The target, an HTH gntR-type domain-containing protein: MNIIISNSSQDPIYVQIRKQLSQLILNGGLKGGDQLPSIRSLAKELQISVITTKRAYEELEKEGYIETVAGKGTYVSRKNNELLKEQRLRLLESKVEELVNESKVLQLSLEDLQQMIACLYKGE

The starting design, a 91-residue minibinder: SVEDIIDLLEEVLSMLRAYREGRMSPQNIVEQAELLKDFALRLRFDDPEDFRKIEEVINALARQDLTEEEIERYRREIEALLEKYRRIRAQ

Backbone model:
Amino acid sequence: MNIIISNSSQDPIYVQIRKQLSQLILNGGLKGGDQLPSIRSLAKELQISVITTKRAYEELEKEGYIETVAGKGTYVSRKNNELLKEQRLRLLESKVEELVNESKVLQLSLEDLQQMIACLYKGE
Amino acid sequence: SVEDIIDLLEEVLSMLRAYREGRMSPQNIVEQAELLKDFALRLRFDDPEDFRKIEEVINALARQDLTEEEIERYRREIEALLEKYRRIRAQ
Repeated sequence: MNIIISNSSQDPIYVQIRKQLSQLILNGGLKGGDQLPSIRSLAKELQISVITTKRAYEELEKEGYIETVAGKGTYVSRKNNELLKEQRLRLLESKVEELVNESKVLQLSLEDLQQMIACLYKGE
Repeated sequence: SVEDIIDLLEEVLSMLRAYREGRMSPQNIVEQAELLKDFALRLRFDDPEDFRKIEEVINALARQDLTEEEIERYRREIEALLEKYRRIRAQ
């Protein structure tokens, strides 16, 4: 499992882990039912804190990507990729709604908002 | 749990070292400190003075105004707590 941690990224380390694992699950690099390393094993492998790794797994589980089975470990969810993608799209739509509402509070025009989105999308 | 408290203490020590050595950006220090504070608040401490000491160190790291003397004092305090909780775990 290839997880790359960057200390220079704008994202916190737990977000970097969450993004990379969710992407592997969505693109089929990790399949439903696959066992993930334990929190302590992954933290040791990545040379990061157990607390950071625990937070990443908690977020992935909340979002439906992984499941913890008591006494057995942590596994990739058996939900199919289309269901997971639909759930992710709904979360994205909710974030866009929040963005639009905040932009109206700040009195940004649609054009201003489109410019901001274009810059961020290209500057990743 | 005692294991969670030990995990927290080990990470606070790691942050003190990284701060002294200049290995974390100011933004990363704040983000990690907030993560640790959230984690610490979910823990139950039998001795509330232990929580207060840990919280003080985390807050000081977030302000990023530590002198070398303060870093060393906090390191010793956290190491003493770590030894205490490792002993408790061994029972």

The binder's first two helices met a nonpolar patch around the target's Ile51, flanked by Ser49, Thr52 and the charged Arg40, Lys54, Arg55 and Glu58. Nearby lay a target loop running from Asn7 to Pro12. Every structure and binding effect here was computed, not measured. Each candidate was built on the best design so far, called the reference.

## Candidate 1: D7F/R42M

The binder's Asp7 and Arg42 formed salt bridges with the target's Arg40 and Glu58, respectively. For binding, D7F/R42M was predicted to be very harmful. No reliable complex emerged, plausibly because neutral side chains could not replace the charge pairs.

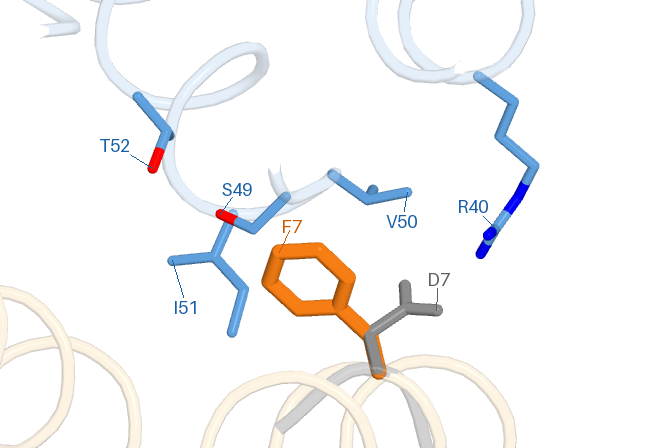
D7F overlaid on the reference pose near target Arg40 and Ile51, with the old side chain gray, the new one orange and target residues blue. Dashes in these pictures mark polar contacts in a single prediction; the discussion ignores those that don't recur across predictions.

## Candidate 2: Q27S/L35E

Binder Gln27 had no lasting contact, while Leu35 rested against the target's Ile51, Thr52 and Arg55. The models suggested that Q27S/L35E weakened binding. Glu35 hydrogen-bonded to Thr52 but lost the other partners. Binder Glu10 gained a salt bridge to target Arg40, while binder Leu8 left Ile51. A charge probably suited this greasy patch poorly.

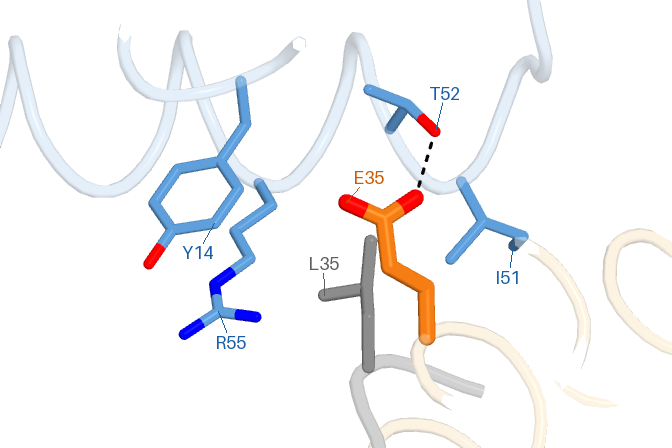
L35E beside target Tyr14, Ile51, Thr52 and Arg55.

## Candidate 3: E11L/R17S/Q27A/N28F

Binder Glu11 lay against target Ser49, binder Asn28 grazed target Asn7, and Arg17 and Gln27 had no regular partners. Relative to the reference, these swaps made the predicted interaction much weaker. The binder's placement became uncertain, perhaps because leucine and phenylalanine offered no hydrogen bonds to polar neighbors.

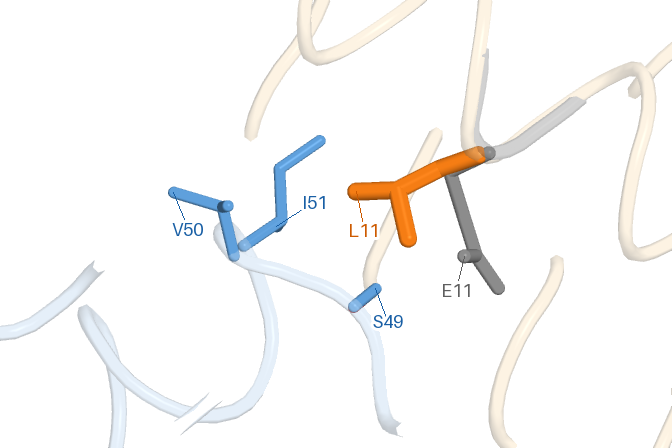
E11L overlaid on the reference pose near target Ser49, Val50 and Ile51.

## Candidate 4: E3Q/D4S/Q27A/Q32N

The binder's Glu3 and Asp4 paired with the target's Arg40 and Lys54. Binder Gln32 brushed target Ser49 and Thr52, and Gln27 held nothing steadily. The computed consequence for complex formation was a large loss. No dependable pose was found; removing neighboring acids together may have cost too much attraction to this positive surface.

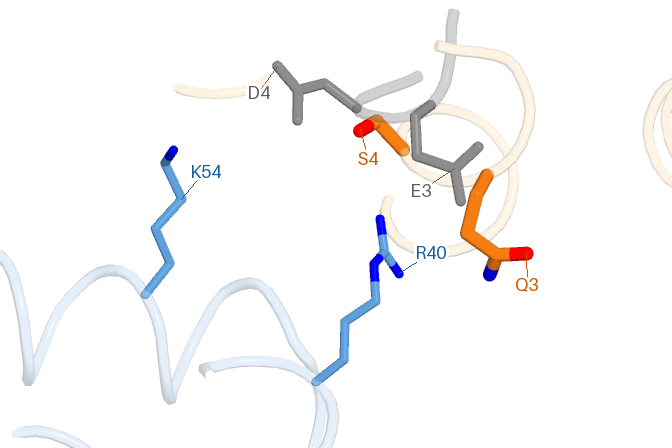
E3Q and D4S with target Arg40 and Lys54.

## Candidate 5: E31R/R42F

Binder Glu31 only skimmed the target's Gln10 and Pro12, while binder Arg42 paired with target Glu58. Predicted affinity after E31R/R42F stood below that of the reference. The pose was too uncertain to read, though phenylalanine could not have kept the salt bridge.

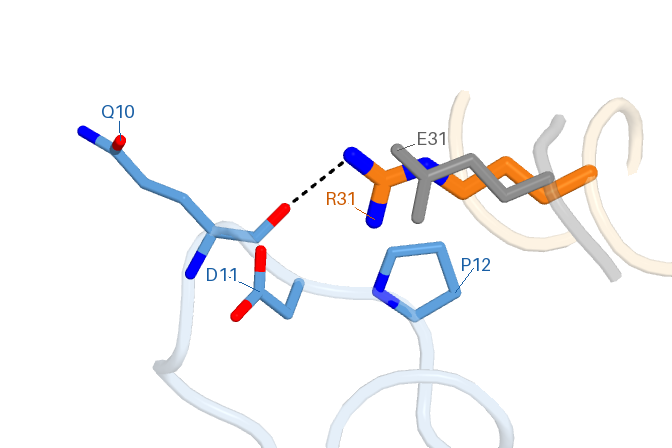
E31R beside target Gln10, Asp11 and Pro12.

## Candidate 6: D7W/F39I

Binder Asp7 bridged to target Arg40, and binder Phe39 covered target Ile51 and Lys54. For binding, D7W/F39I was modelled as highly damaging. No convincing complex formed. Losing the acid, shrinking the nonpolar cover, or both could have been responsible.

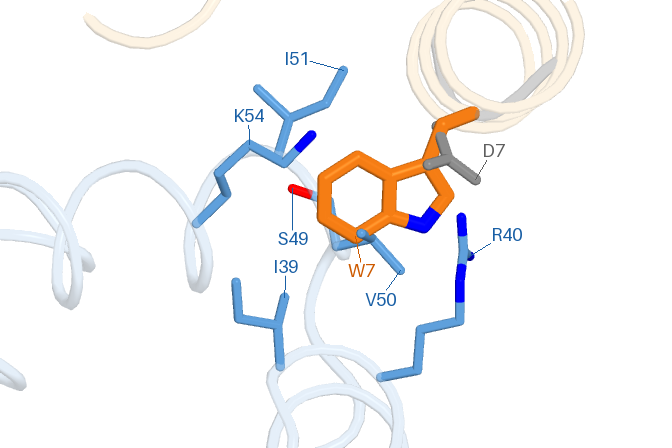
D7W overlaid on the reference pose near target Arg40, Val50 and Lys54.

## Candidate 7: E3Q/R63A

Binder Glu3 was paired with target Arg40, whereas Arg63, on the third helix, had no stable contact. My reading of the prediction was that E3Q/R63A left binding about unchanged. Gln3 still leaned on Arg40, and Ala63 stayed uninvolved. This salt bridge seemed dispensable, perhaps because binder Asp7 could serve the same arginine.

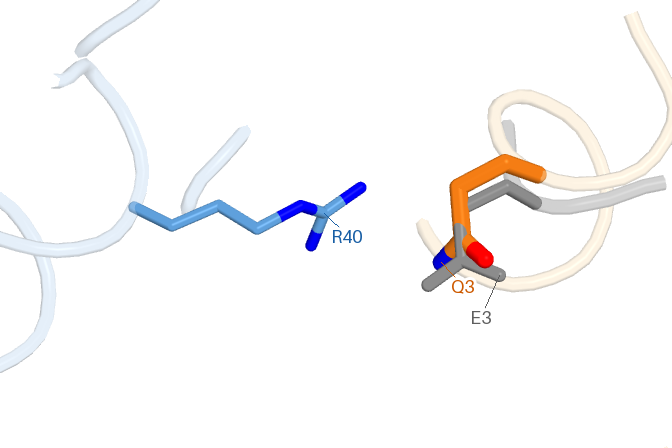
E3Q beside target Arg40.

## Candidate 8: E3D/R42M

The binder's Glu3 and Arg42 held salt bridges to the target's Arg40 and Glu58. Compared with the reference, E3D/R42M made the modelled interaction weaker, with no trustworthy pose. Since position 3 had tolerated glutamine, losing Arg42 was the likelier cause, although the shorter aspartate may have contributed.

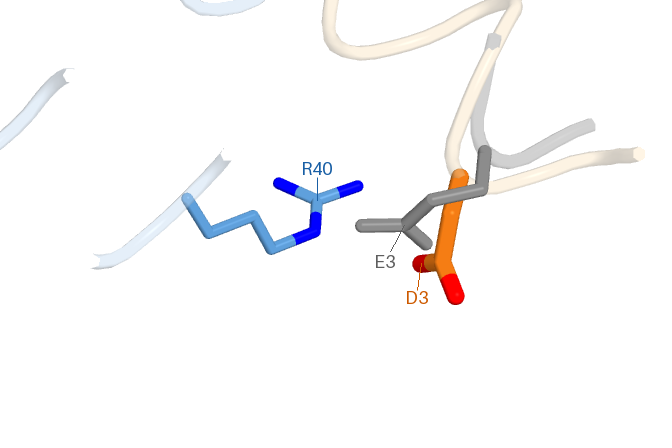
E3D beside target Arg40.

## Candidate 9: E3K/D7E/L8Y/E31R

Binder Glu3 and Asp7 shared target Arg40, binder Leu8 touched target Ile51, and binder Glu31 lightly met the target's loop. The predicted effect on complex formation was a heavy loss. No clear pose remained. Lysine may have repelled Arg40, and tyrosine may have crowded Ile51.

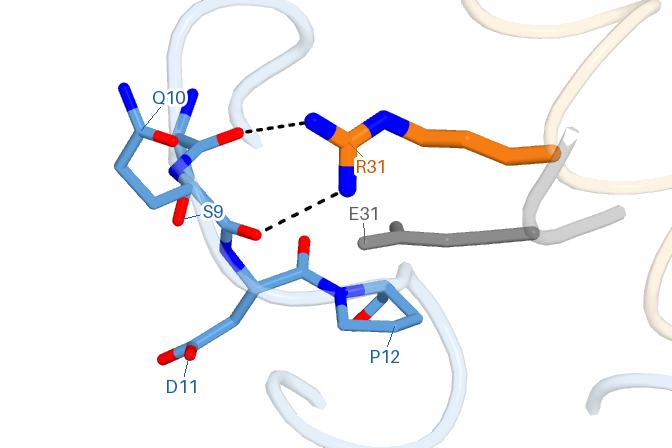
E31R near target Ser9, Gln10, Asp11 and Pro12.

## Candidate 10: E3D/Q27M/E31R/L35W

On the binder, Glu3 paired with target Arg40, Gln27 lacked a steady partner, Glu31 grazed the target's loop, and Leu35 sat on the Ile51 patch. Expected affinity after these swaps fell far below the reference. The binder could not be placed reliably. Tryptophan may have been too bulky at 35, but E3D and E31R had also appeared in earlier setbacks.

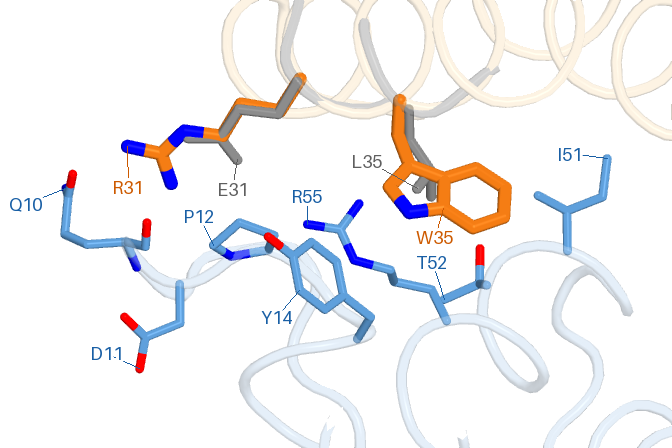
L35W and E31R overlaid on the reference pose near target Pro12, Tyr14, Ile51 and Arg55.

## Candidate 11: E11D/E31W

Binder Glu11 rested on target Ser49, and binder Glu31 had only slight contact with target Gln10 and Pro12. For binding, E11D/E31W was predicted to be highly beneficial, and it became the reference.

The binder's new Asp11 hydrogen-bonded to target Ser49 and the backbone of Ile51, nestling against both. Trp31 lay across the target's Gln10, Asp11 and Pro12. The shorter acid apparently fitted the start of the target helix, where backbone NH groups welcome a carboxylate, while the broad ring covered the loop. Neither swap was tested alone.

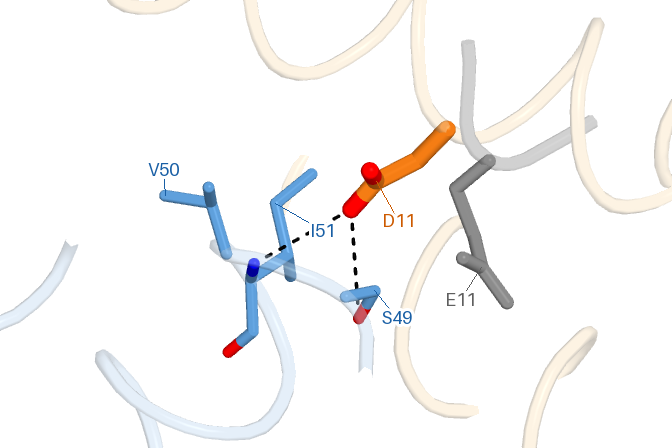
E11D beside target Ser49, Val50 and Ile51.

## Candidate 12: L35M/K53L

Binder Leu35 contacted target Ile51, Thr52 and Arg55, while binder Lys53 had no consistent partner. The calculations suggested that L35M/K53L weakened binding. Met35 kept the same neighbors and Leu53 gained none, so the contacts did not explain the decline.

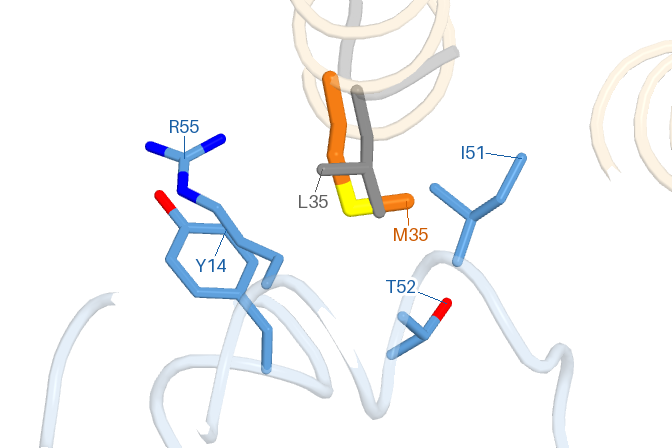
L35M among target Tyr14, Ile51, Thr52 and Arg55.

## Candidate 13: D7Q/L8M/D11V/W31I

In the reference, binder Asp7 paired with target Arg40 and Lys54 and touched Val50. Binder Leu8 met target Ile51, binder Asp11 hydrogen-bonded to Ser49 and Ile51, and Trp31 covered the target's loop. Against that design, these swaps made the predicted interaction far weaker. No credible pose survived, probably reflecting the combined loss of charge pairing, hydrogen bonds and aromatic surface.

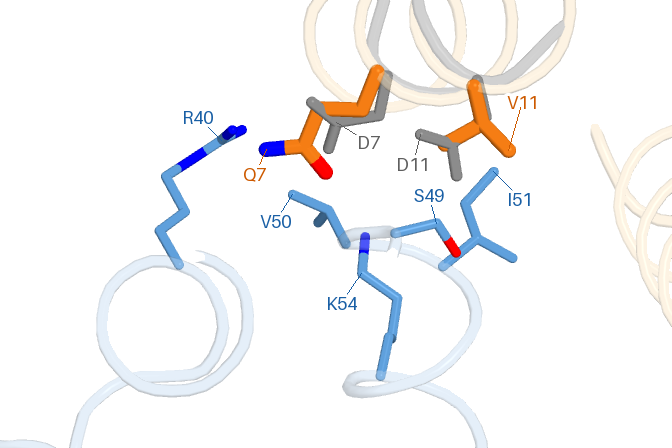
D11V and D7Q overlaid on the reference pose near target Arg40, Ser49, Ile51 and Lys54.

## Candidate 14: D11E/W31G/L36I/R42S

Binder Asp11 gripped target Ser49 and Ile51, Trp31 lay on the target's loop, Leu36 touched target Ile51, and Arg42 paired with target Glu58. The modelled result for complex formation was a steep loss.

Glu11 touched Ile51 without the hydrogen bonds, Ile36 hardly reached it, and Gly31 and Ser42 held nothing. Binder Asp7 also lost target Lys54. Keeping the charge at 11 apparently did not preserve the geometry, though the blame could not be divided.

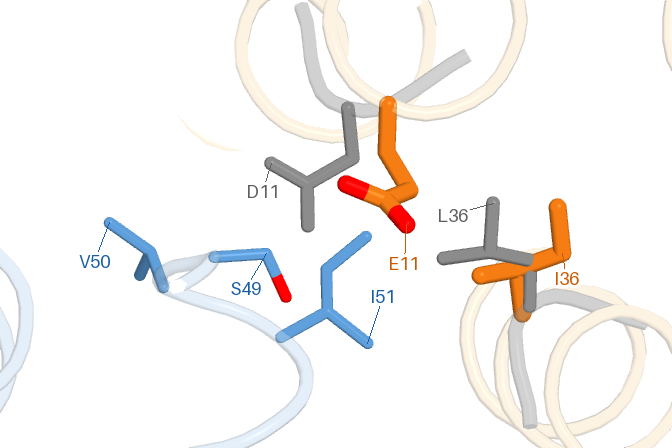
D11E and L36I near target Ser49, Val50 and Ile51.

## Candidate 15: D7E/D11A/N28E/Y74L

Binder Asp7 engaged target Arg40, Val50 and Lys54, and binder Asp11 bonded to target Ser49 and Ile51. Binder Asn28 hydrogen-bonded to the backbone of target Asn7, while Tyr74 had no lasting contact. Computed affinity after these swaps stood far below the reference.

Glu7 kept its partners and Leu74 gained none, but Ala11 and Glu28 merely brushed theirs, and binder Phe39 lost target Lys54. The missing hydrogen bonds seemed the likeliest explanation.

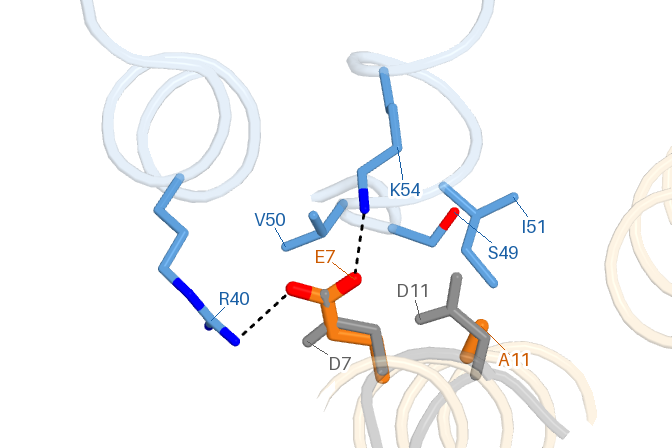
D7E and D11A near target Arg40, Ser49, Ile51 and Lys54.

## Candidate 16: N28Q/L35M/L36A/A40L

Binder Asn28 bonded to the backbone of target Asn7. Binder Leu35 met target Ile51, Thr52 and Arg55, Leu36 also touched Ile51, and Ala40 had no steady partner. For binding, this set was predicted to be beneficial, and it became the reference.

Gln28 lay against target Asn7 and hydrogen-bonded to the backbone of target Ser9 and Asp11. Met35 added target Tyr14 to its neighbors, Ala36 scarcely touched Ile51, and Leu40 found no partner. Binder Ser25 bonded to Asn7's backbone, and binder Asp38 paired with target Arg55. Meanwhile, binder Leu8 left Ile51, and binder Asp11 lost its backbone bond there.

Glutamine's longer reach may have secured the loop, but no swap was isolated. L35M had accompanied a decline in candidate 12, so its value remained uncertain.

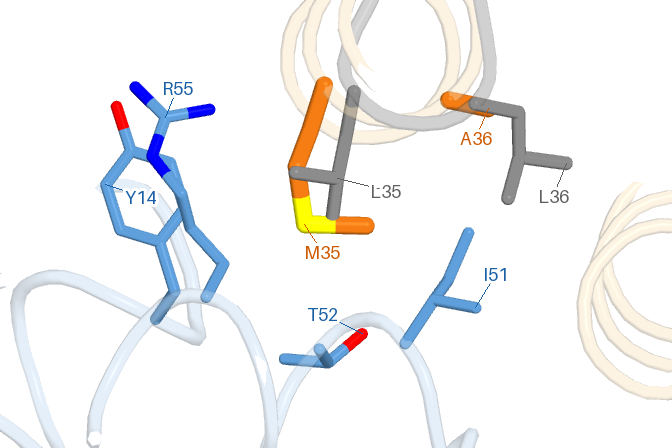
L35M and L36A near target Tyr14, Ile51, Thr52 and Arg55.

## What the predictions favored

The best design was candidate 16, carrying E11D/N28Q/E31W/L35M/L36A/A40L, with a confidently modelled interface and predicted binding far above the start.

Its sequence: SVEDIIDLLEDVLSMLRAYREGRMSPQQIVWQAEMAKDFLLRLRFDDPEDFRKIEEVINALARQDLTEEEIERYRREIEALLEKYRRIRAQ

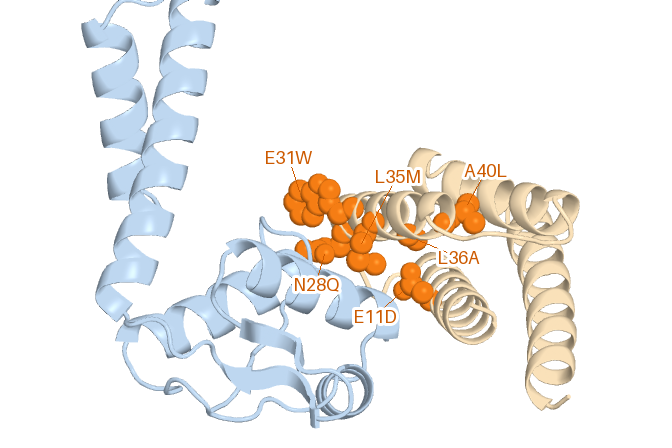
The whole final complex, with the target pale blue, the binder pale orange and side chains that differ from the start as orange spheres.

The predictions favored a nonpolar center on the target's Ile51, supplied by leucine or methionine at binder position 35 and phenylalanine at 39. Beside it, they favored a short acid at binder 11 for target Ser49, with binder Gln32 bonding to Ser49 and Thr52. The target's loop suited a broad aromatic at binder 31 and an amide at 28 able to reach its backbone.

Around the rim, the favored pattern was complementary charge: binder acids at 4, 7 and 38 facing target Lys54, Arg40 and Arg55, and binder Arg42 facing target Glu58. Binder position 3 tolerated neutral glutamine.

On the binder, the predictions argued against removing the charge at 7 or 42, nonpolar residues at 11, arginine or smaller nonaromatic residues at 31, and glutamate or tryptophan at 35. All these swaps came in combinations, so each warning remained an inference.